# Fitting a minibinder to the helices and strands of YtkD

A phenylalanine on a helix of YtkD, an 8-oxo-dGTPase from Bacillaceae, offered its aromatic ring to a 64-residue minibinder. The same site held a tryptophan, several acidic side chains and a stretch of strands bearing leucines and isoleucines. The binder met this surface mainly with its second and third helices.

Target sequence: MIQCMDQNGCLVQLRLGEDFIVEPEHVLVFCRFEQEWLVTNHCNRGLEFPGGKKERGESLEEAAFREVWEETGAILSQLKYCGFYVVNEIDHEFHKAIFFAEVIDVEQKEDYGETTGPVLVKQFPKTIKHDNRYSFIMKDDVLPATLSWLKREGLIT

Starting binder sequence: QATAAIEYLEERLERLIKKLSPNQKNLAEQLDKALKRIKKTGDDEKALEKLQKIIEFAQAIISR

The two are predicted to dock like this:
């Protein structure tokens, strides 16, 4: 288990390679396309991996496919569960599932909802925590820990 | 030959997509999009690899 604080001062508890006990309400999808990271540009938060809240009657995998499609137009050829993390707020715990996805192609859409569509990033900046282009979601230890785990699992080089 | 194996796996994926429950319509649509893109690649080795991975995923979902 990895523990850290997010930008809002909330405790984050990350478990990679482990099954959840409480079903997550949200998904976060680490999308890989042709040796680059596929992120989206959220209109209010900035650059971030696609994700969002699971809808009623939807599995986590269905939510991952839907959110990636809605926010980026990416078409996935693989989706792998990586683990989960919990964000501890005063009155509520947010449970988030982490997936890794391989992208086969990206369709251009007319509407990306709350985002402006896909952005490809070859390498995240080493100083991402101070980079105003990036969403606060990308600025805690979940990102580097998950990238290291993906490398150890042989999913990325 | 790779062409025959690819056609077999494409047909298998089509059958797996049809086995998805009615409340999984969005997932079925996304998997069908992936199948159509794989059919357009023109690199048999890449197509075979992608078909094997996406069939494994679809089978795991149905087995739940």
């Amino acid at each position: 288990m990895i523990q850290c604080m997010d930008q809002n001062g909330c405790l984050v508890q990350l478990r990679l390679g482990e099954d959840f006990i409480v079903e997550p309400e949200h998904v976060l999808v680490f999308c890989r396309f042709e040796q680059e990271w596929l992120v989206t540009n959220h209109c209010n938060r900035g650059l971030e991996f696609p994700g969002g809240k699971k809808e009623r009657g939807e599995s986590l995998e269905e939510a991952a496919f839907r959110e990636v499609w809605e926010e980026t137009g990416a078409i996935l050829s693989q989706l792998k569960y990586c683990g989960f993390y919990v964000v501890n707020e005063i009155d509520h715990e947010f449970h988030k599932a982490i997936f890794f996805a391989e992208v086969i192609d990206v369709e251009q859409k007319e509407d990306y909802g709350e985002t402006t569509g896909p952005v490809l990033v070859k390498q995240f900046p080493k100083t991402i925590k101070h980079d105003n282009r990036y969403s606060f979601i990308m600025k805690d230890d979940v990102l580097p820990a998950t990238l290291s785990w993906l490398k150890r699992e042989g999913l990325i080089t | 030959q790779a062409t025959a194996a690819i056609e077999y796996l494409e047909e298998r994926l089509e059958r797996l997509i049809k086995k998805l429950s009615p409340n999984q319509k969005n997932l079925a649509e996304q998997l069908d999009k992936a199948l159509k893109r794989i059919k357009k690649t023109g690199d048999d080795e890449k197509a075979l690899e992608k078909l094997q991975k996406i069939i494994e995923f679809a089978q795991a979902i149905i087995s739940r």

Every effect reported here came from a computed assessment of a predicted structure, so neither structures nor outcomes were measured. Each candidate was made from the best design so far, called the template, and compared with it.

## Helices 2 and 3 across the site

The first candidate changed binder Leu27 to Gln. This leucine, near the beginning of helix 2, rested against Glu62 and Phe65 of the target. The candidate ranked far worse than the template, and no reliable bound arrangement emerged for it. Glutamine is close to leucine in size but ends in a polar amide, which probably made a poor cover for the phenylalanine ring.

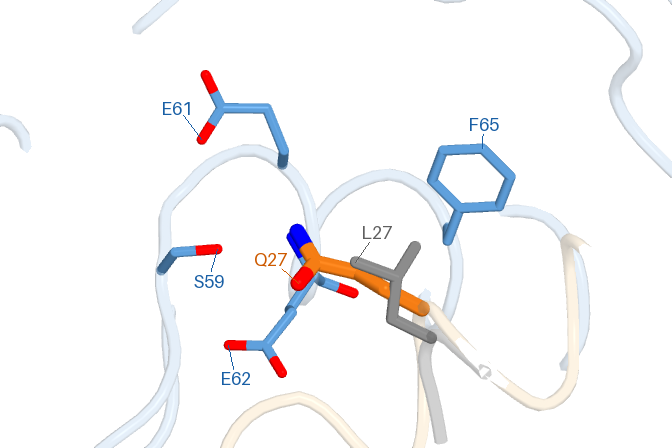
Binder Leu27 to Gln is overlaid on the template's pose, with the old side chain gray, the new one orange, and target Ser59, Glu61, Glu62 and Phe65 blue. These views use one predicted model apiece and draw its polar contacts as dashes; the text counts only contacts that most of the models share.

Late in helix 3, binder Ile61, which leaned on target Glu61, was mutated to Lys. The result was a large predicted loss, with the binder's placement left uncertain. Although lysine could in principle pair with glutamate, the isoleucine may have supplied compact nonpolar packing that a flexible, charged chain could not reproduce.

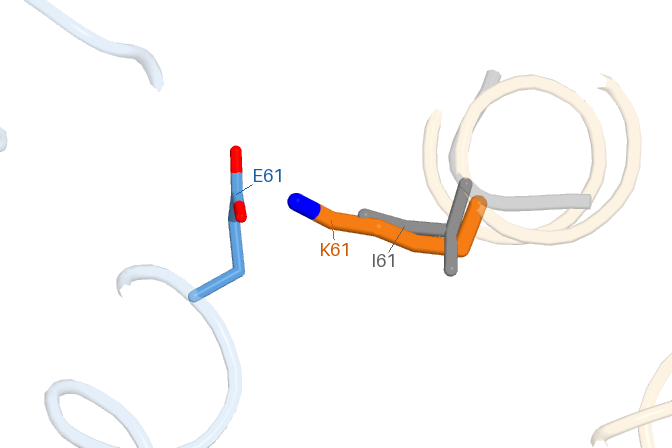
Binder Ile61 to Lys is laid onto the template's pose beside target Glu61.

Binder Lys53 to Gln altered a helix 3 residue that formed a salt bridge with target Glu102. The ranking hardly moved, and the template was retained. Gln53 settled against target Gln78, while binder Lys50 took up a salt bridge with Glu102, which plausibly compensated for the missing charge. Hydrogen bonds also appeared from binder Gln24 to target Glu62 and from binder Arg64 to target Ser59.

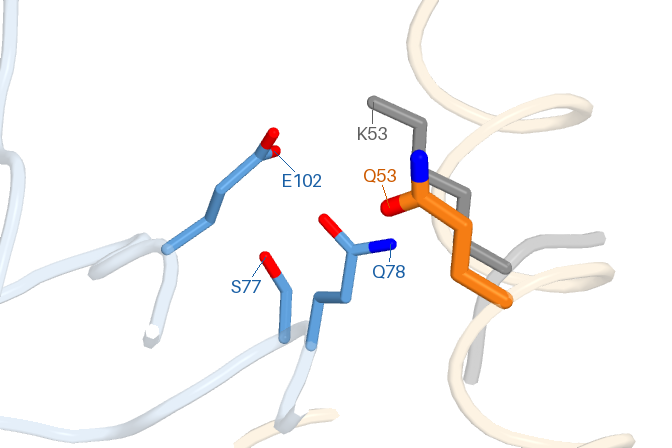
Binder Lys53 to Gln is shown with target Ser77, Gln78 and Glu102.

In helix 2, binder Ala34 only grazed target Ile75, Leu76 and Ile104. Mutating Ala34 to Phe was predicted to destabilize the complex severely, and the model could not place the binder with confidence. The nonpolar neighbours would suit an aromatic ring chemically, so the likelier problem was a lack of room between the helix and the target's strands.

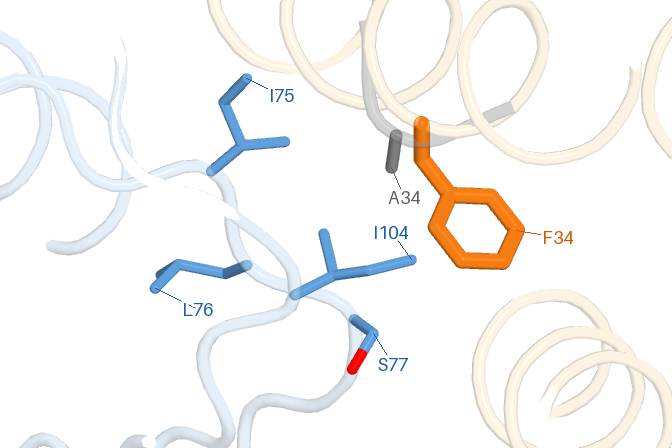
Binder Ala34 to Phe is superimposed on the template's pose near target Ile75, Leu76, Ser77 and Ile104.

Binder Phe57 to His exchanged one ring for another on helix 3, where the phenylalanine lay against target Glu61, Phe65 and Leu79. This candidate ranked much worse and yielded no trustworthy pose. Histidine is smaller and more polar, which suggested that the patch needed hydrophobic bulk and that aromatic character alone was insufficient.

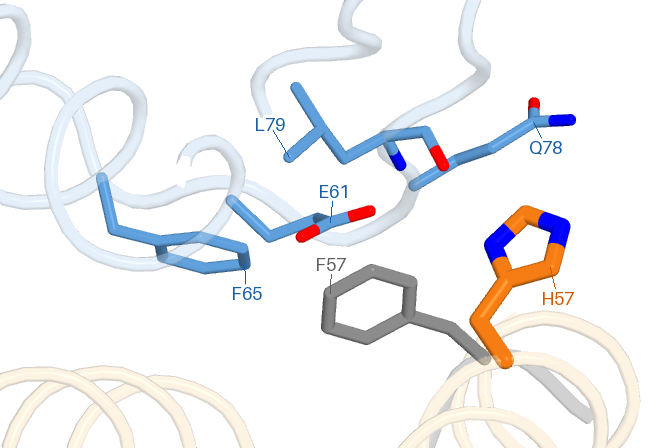
Binder Phe57 to His is overlaid on the template's pose with target Glu61, Phe65, Gln78 and Leu79.

Binder Leu27 to Arg returned to the leucine lying on target Glu62 and Phe65. A large predicted loss followed, with no dependable bound geometry. Any attraction to the glutamate apparently failed to repay the loss of nonpolar contact with the ring, a reading that also fitted the glutamine result.

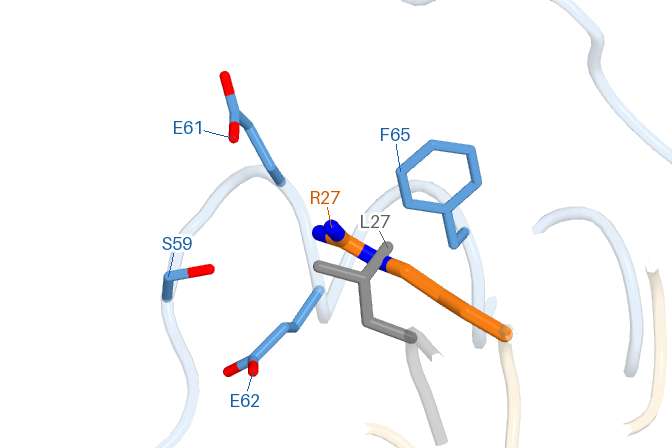
Binder Leu27 to Arg appears with target Ser59, Glu61, Glu62 and Phe65.

## The amino terminus and the front of helix 2

At the binder's amino terminus, Gln1 to Gly removed a side chain that had no consistent contact with the target. The candidate ranked better and became the template. Gly1 made no lasting contact either, although binder Gln24 gained a hydrogen bond to target Glu62. The contacts did not explain how a change at the terminus produced this result.

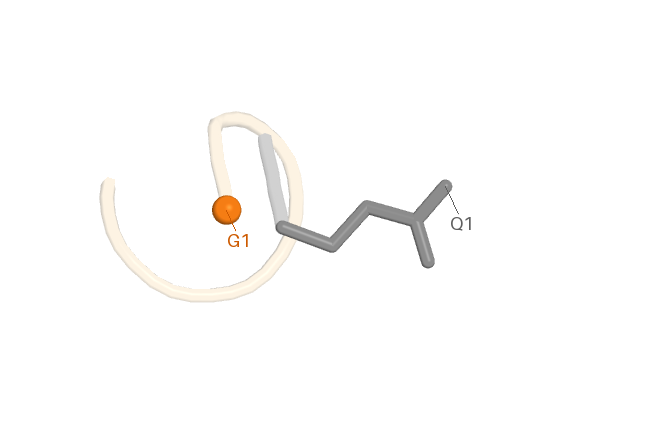
Binder Gln1 to Gly is shown with no target residue near enough to draw.

Binder Gln30 to Asn shortened a helix 2 side chain that touched target Phe65 and Trp69. This mutation was predicted to stabilize the complex greatly, and it was carried forward with Gly1. Asn30 stayed on Phe65, left Trp69, and both packed against target Leu76 and hydrogen bonded to its backbone. The shorter chain probably held the amide at a suitable distance from the strand, with less flexibility to give up.

The neighbouring contacts shifted too. The backbones of binder Lys25 and Asn26 now hydrogen bonded to target Glu62, and Asn26 also bonded to that residue's backbone. The first turn of a helix has unpaired backbone NH groups that suit a carboxylate, so this arrangement may have contributed. Meanwhile, binder Gln24 lost its bond to target Glu62, binder Leu31 left target Phe65, and binder Lys33 lost its salt bridge with target Glu107.

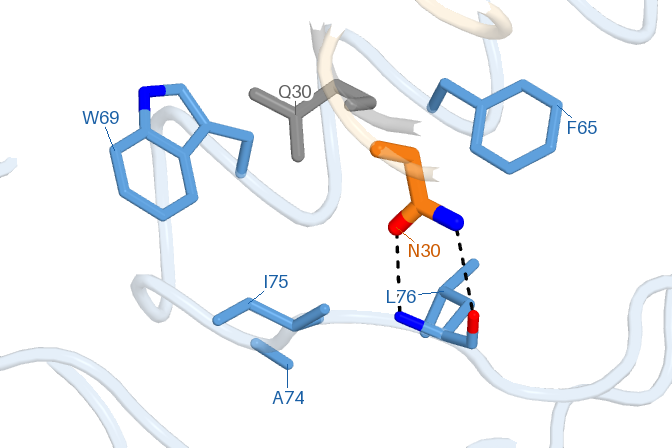
Binder Gln30 to Asn is shown among target Phe65, Trp69, Ala74, Ile75 and Leu76.

Binder Leu27 to Gln was then tried on the new template, where the leucine covered target Phe65 and its backbone hydrogen bonded to target Glu62. The candidate ranked far worse, again without a credible placement. Glutamine can offer the same backbone bond, so the loss of the nonpolar side chain remained the likely cause.

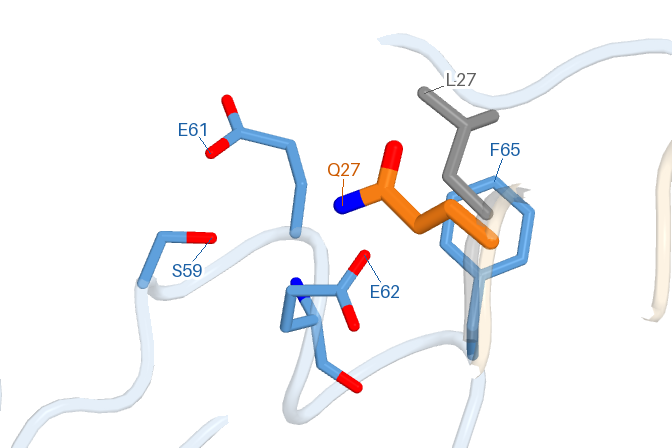
Binder Leu27 to Gln is laid onto the template's pose beside target Ser59, Glu61, Glu62 and Phe65.

## Charged contacts along the target's strands

Binder Lys53 to Ala cut back the helix 3 side chain paired with target Glu102. The predicted loss was large, and the binder's position could not be resolved. Since glutamine had been tolerated here, charge alone seemed an incomplete explanation, and the position may have needed a longer, polar side chain. That comparison was tentative because the glutamine had been tested on an earlier template.

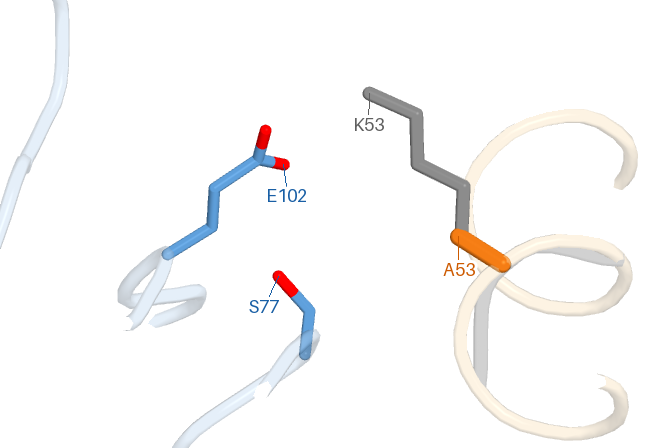
Binder Lys53 to Ala is superimposed on the template's pose with target Ser77 and Glu102.

On helix 2, binder Arg37 lay against target Ile75 and Asp105 and formed salt bridges with Asp105 and Glu107. Changing Arg37 to Gln was predicted to destabilize the complex substantially. Gln37 touched Ile75 and Glu107, but a neutral amide could not maintain the ion pairs, which probably accounted for much of the loss.

Elsewhere, binder Asn26 gained a hydrogen bond to target Glu58, and binder Lys50 paired with target Asp105. Binder Lys25, Ile38 and Lys53, however, lost their respective links to target Glu62, Ile104 and Glu102, so the disturbance reached across the modelled interface.

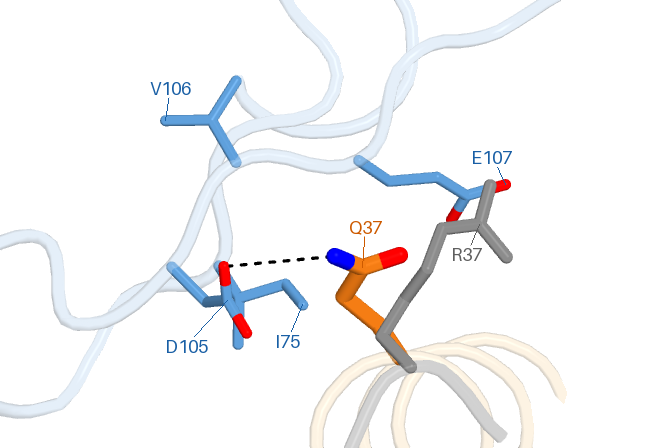
Binder Arg37 to Gln is shown with target Ile75, Asp105, Val106 and Glu107, with the old binder laid onto the new pose.

## The turn into helix 2

Binder Asn23, in the loop before helix 2, barely reached target Glu62. With Asn23 mutated to Gly, the candidate ranked level with the template and was not adopted. Glycine kept the same marginal contact, suggesting that the asparagine side chain had contributed little.

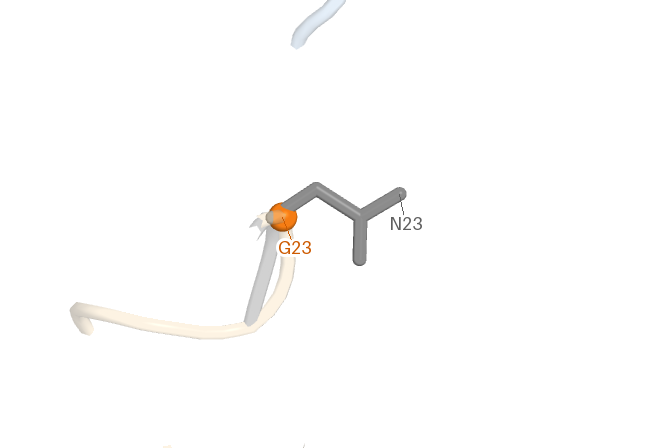
Binder Asn23 to Gly is shown without target residues, none being close enough to draw.

Binder Lys25 to Arg changed a residue at the start of helix 2 that bonded to target Glu62 through its backbone. Neither a gain nor a loss was predicted, and the lysine stayed. Arg25 made the same bond, as would be expected for an interaction that did not use the side chain.

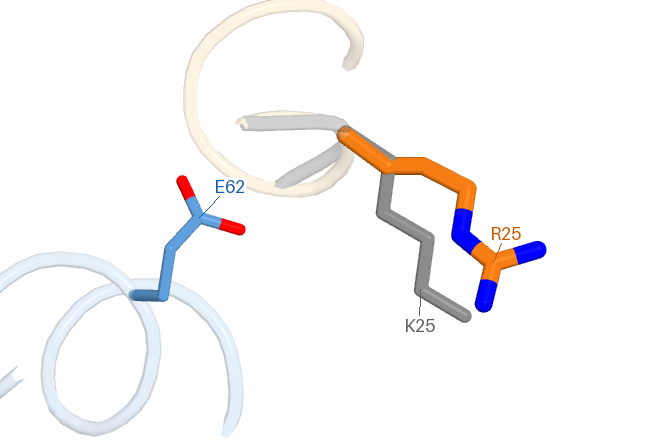
Binder Lys25 to Arg appears beside target Glu62.

Binder Asn23 to Ser placed a small hydroxyl group at the loop position that skimmed target Glu62. The ranking was essentially unchanged, so the template stood. Serine also made only glancing contact, and together with the glycine result this implied a position tolerant of small side chains.

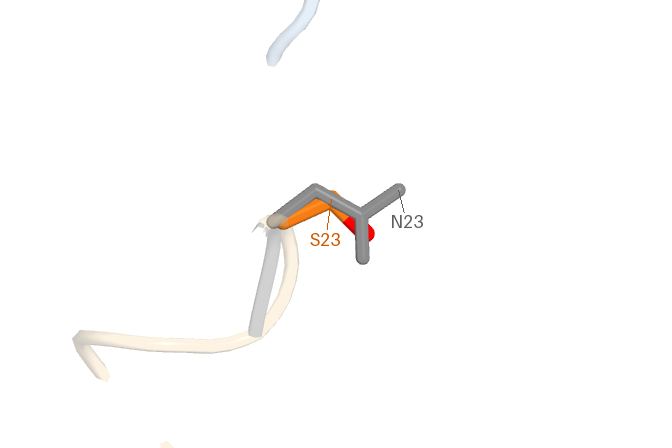
Binder Asn23 to Ser is shown with no target residue within drawing range.

## Packing positions and the rim of the interface

Binder Ile54 to Met altered a helix 3 residue seated against target Ser77. The candidate ranked far worse, and no convincing complex was modelled. Both residues are hydrophobic, so shape may have mattered: branched isoleucine could have supported packing that the longer, more flexible methionine disrupted. There were no reliable contacts to confirm this.

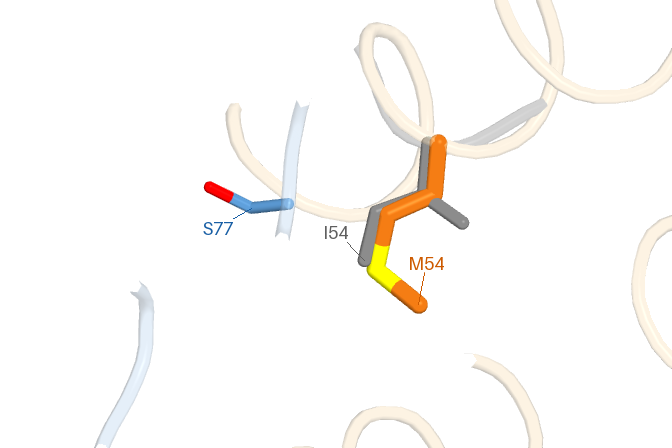
Binder Ile54 to Met is overlaid on the template's pose next to target Ser77.

Another candidate combined binder Gln24 to Lys with Lys33 to Arg. Gln24, in the loop, only brushed target Glu62, while Lys33 on helix 2 lay across target Trp69 and Ile75. The pair gave a predicted gain and was kept. Lys24 remained at the fringe of Glu62, and Arg33 touched the same partners as the lysine it replaced.

Around them, binder Asn26 traded a hydrogen bond to target Glu62 for one to target Glu58, and binder Lys53 gained contact with target Ser77. Binder Arg37 lost its salt bridge with target Glu107, and binder Ile38 left target Ile104. Added positive charge near the glutamates might have helped, as might arginine's flat guanidinium group beside the tryptophan. Neither mutation was tested alone, so neither could be given the credit.

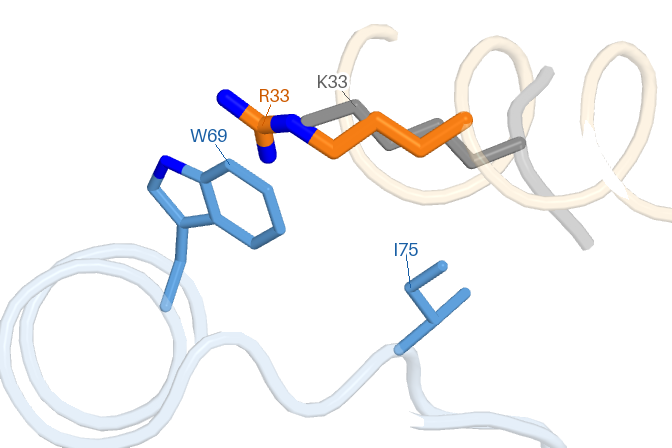
Binder Lys33 to Arg is shown against target Trp69 and Ile75.

## The interface as a whole

This last candidate was the best overall and ranked far better than the starting binder. It carried Gln1 to Gly, Gln24 to Lys, Gln30 to Asn and Lys33 to Arg, and its interface was predicted with confidence.

Final binder sequence: GATAAIEYLEERLERLIKKLSPNKKNLAENLDRALKRIKKTGDDEKALEKLQKIIEFAQAIISR

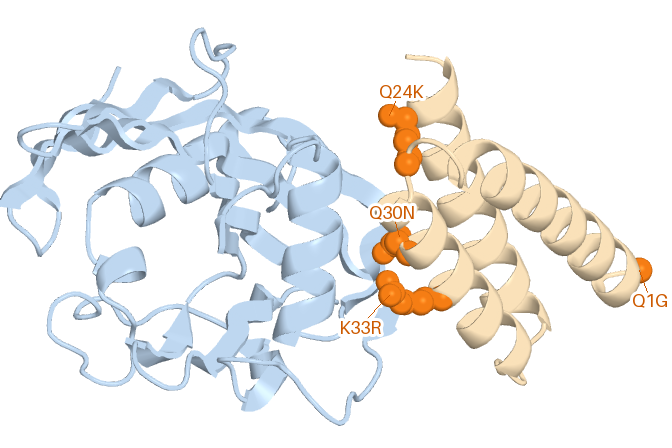
The whole final complex is shown with the target pale blue, the binder pale orange and the side chains that differ from the start as orange spheres.

The predictions favored a binder that covered target Phe65 with hydrophobic side chains, leucine at position 27 and phenylalanine at 57. Beside this core, they favored the short amide of binder Asn30, which reached the backbone of target Leu76, and a start to helix 2 that presented its backbone to target Glu62. Toward the target's strands, the preferred binder residues were a positively charged Arg37 near target Asp105 and a long polar side chain at 53 near target Glu102. Binder Lys24 and Arg33 were supported only as a pair, and Gly1 was favored for no evident structural reason.

The changes to avoid, according to the predictions, were polar or charged replacements at binder positions 27, 57 and 61, even where a target glutamate seemed to invite a positive charge. A bulky ring at 34, methionine in place of isoleucine at 54, alanine at 53 and neutral glutamine at 37 were also strongly disfavored. Room for variation lay at binder positions 23 and 25, where contact with the target was slight or ran through the backbone.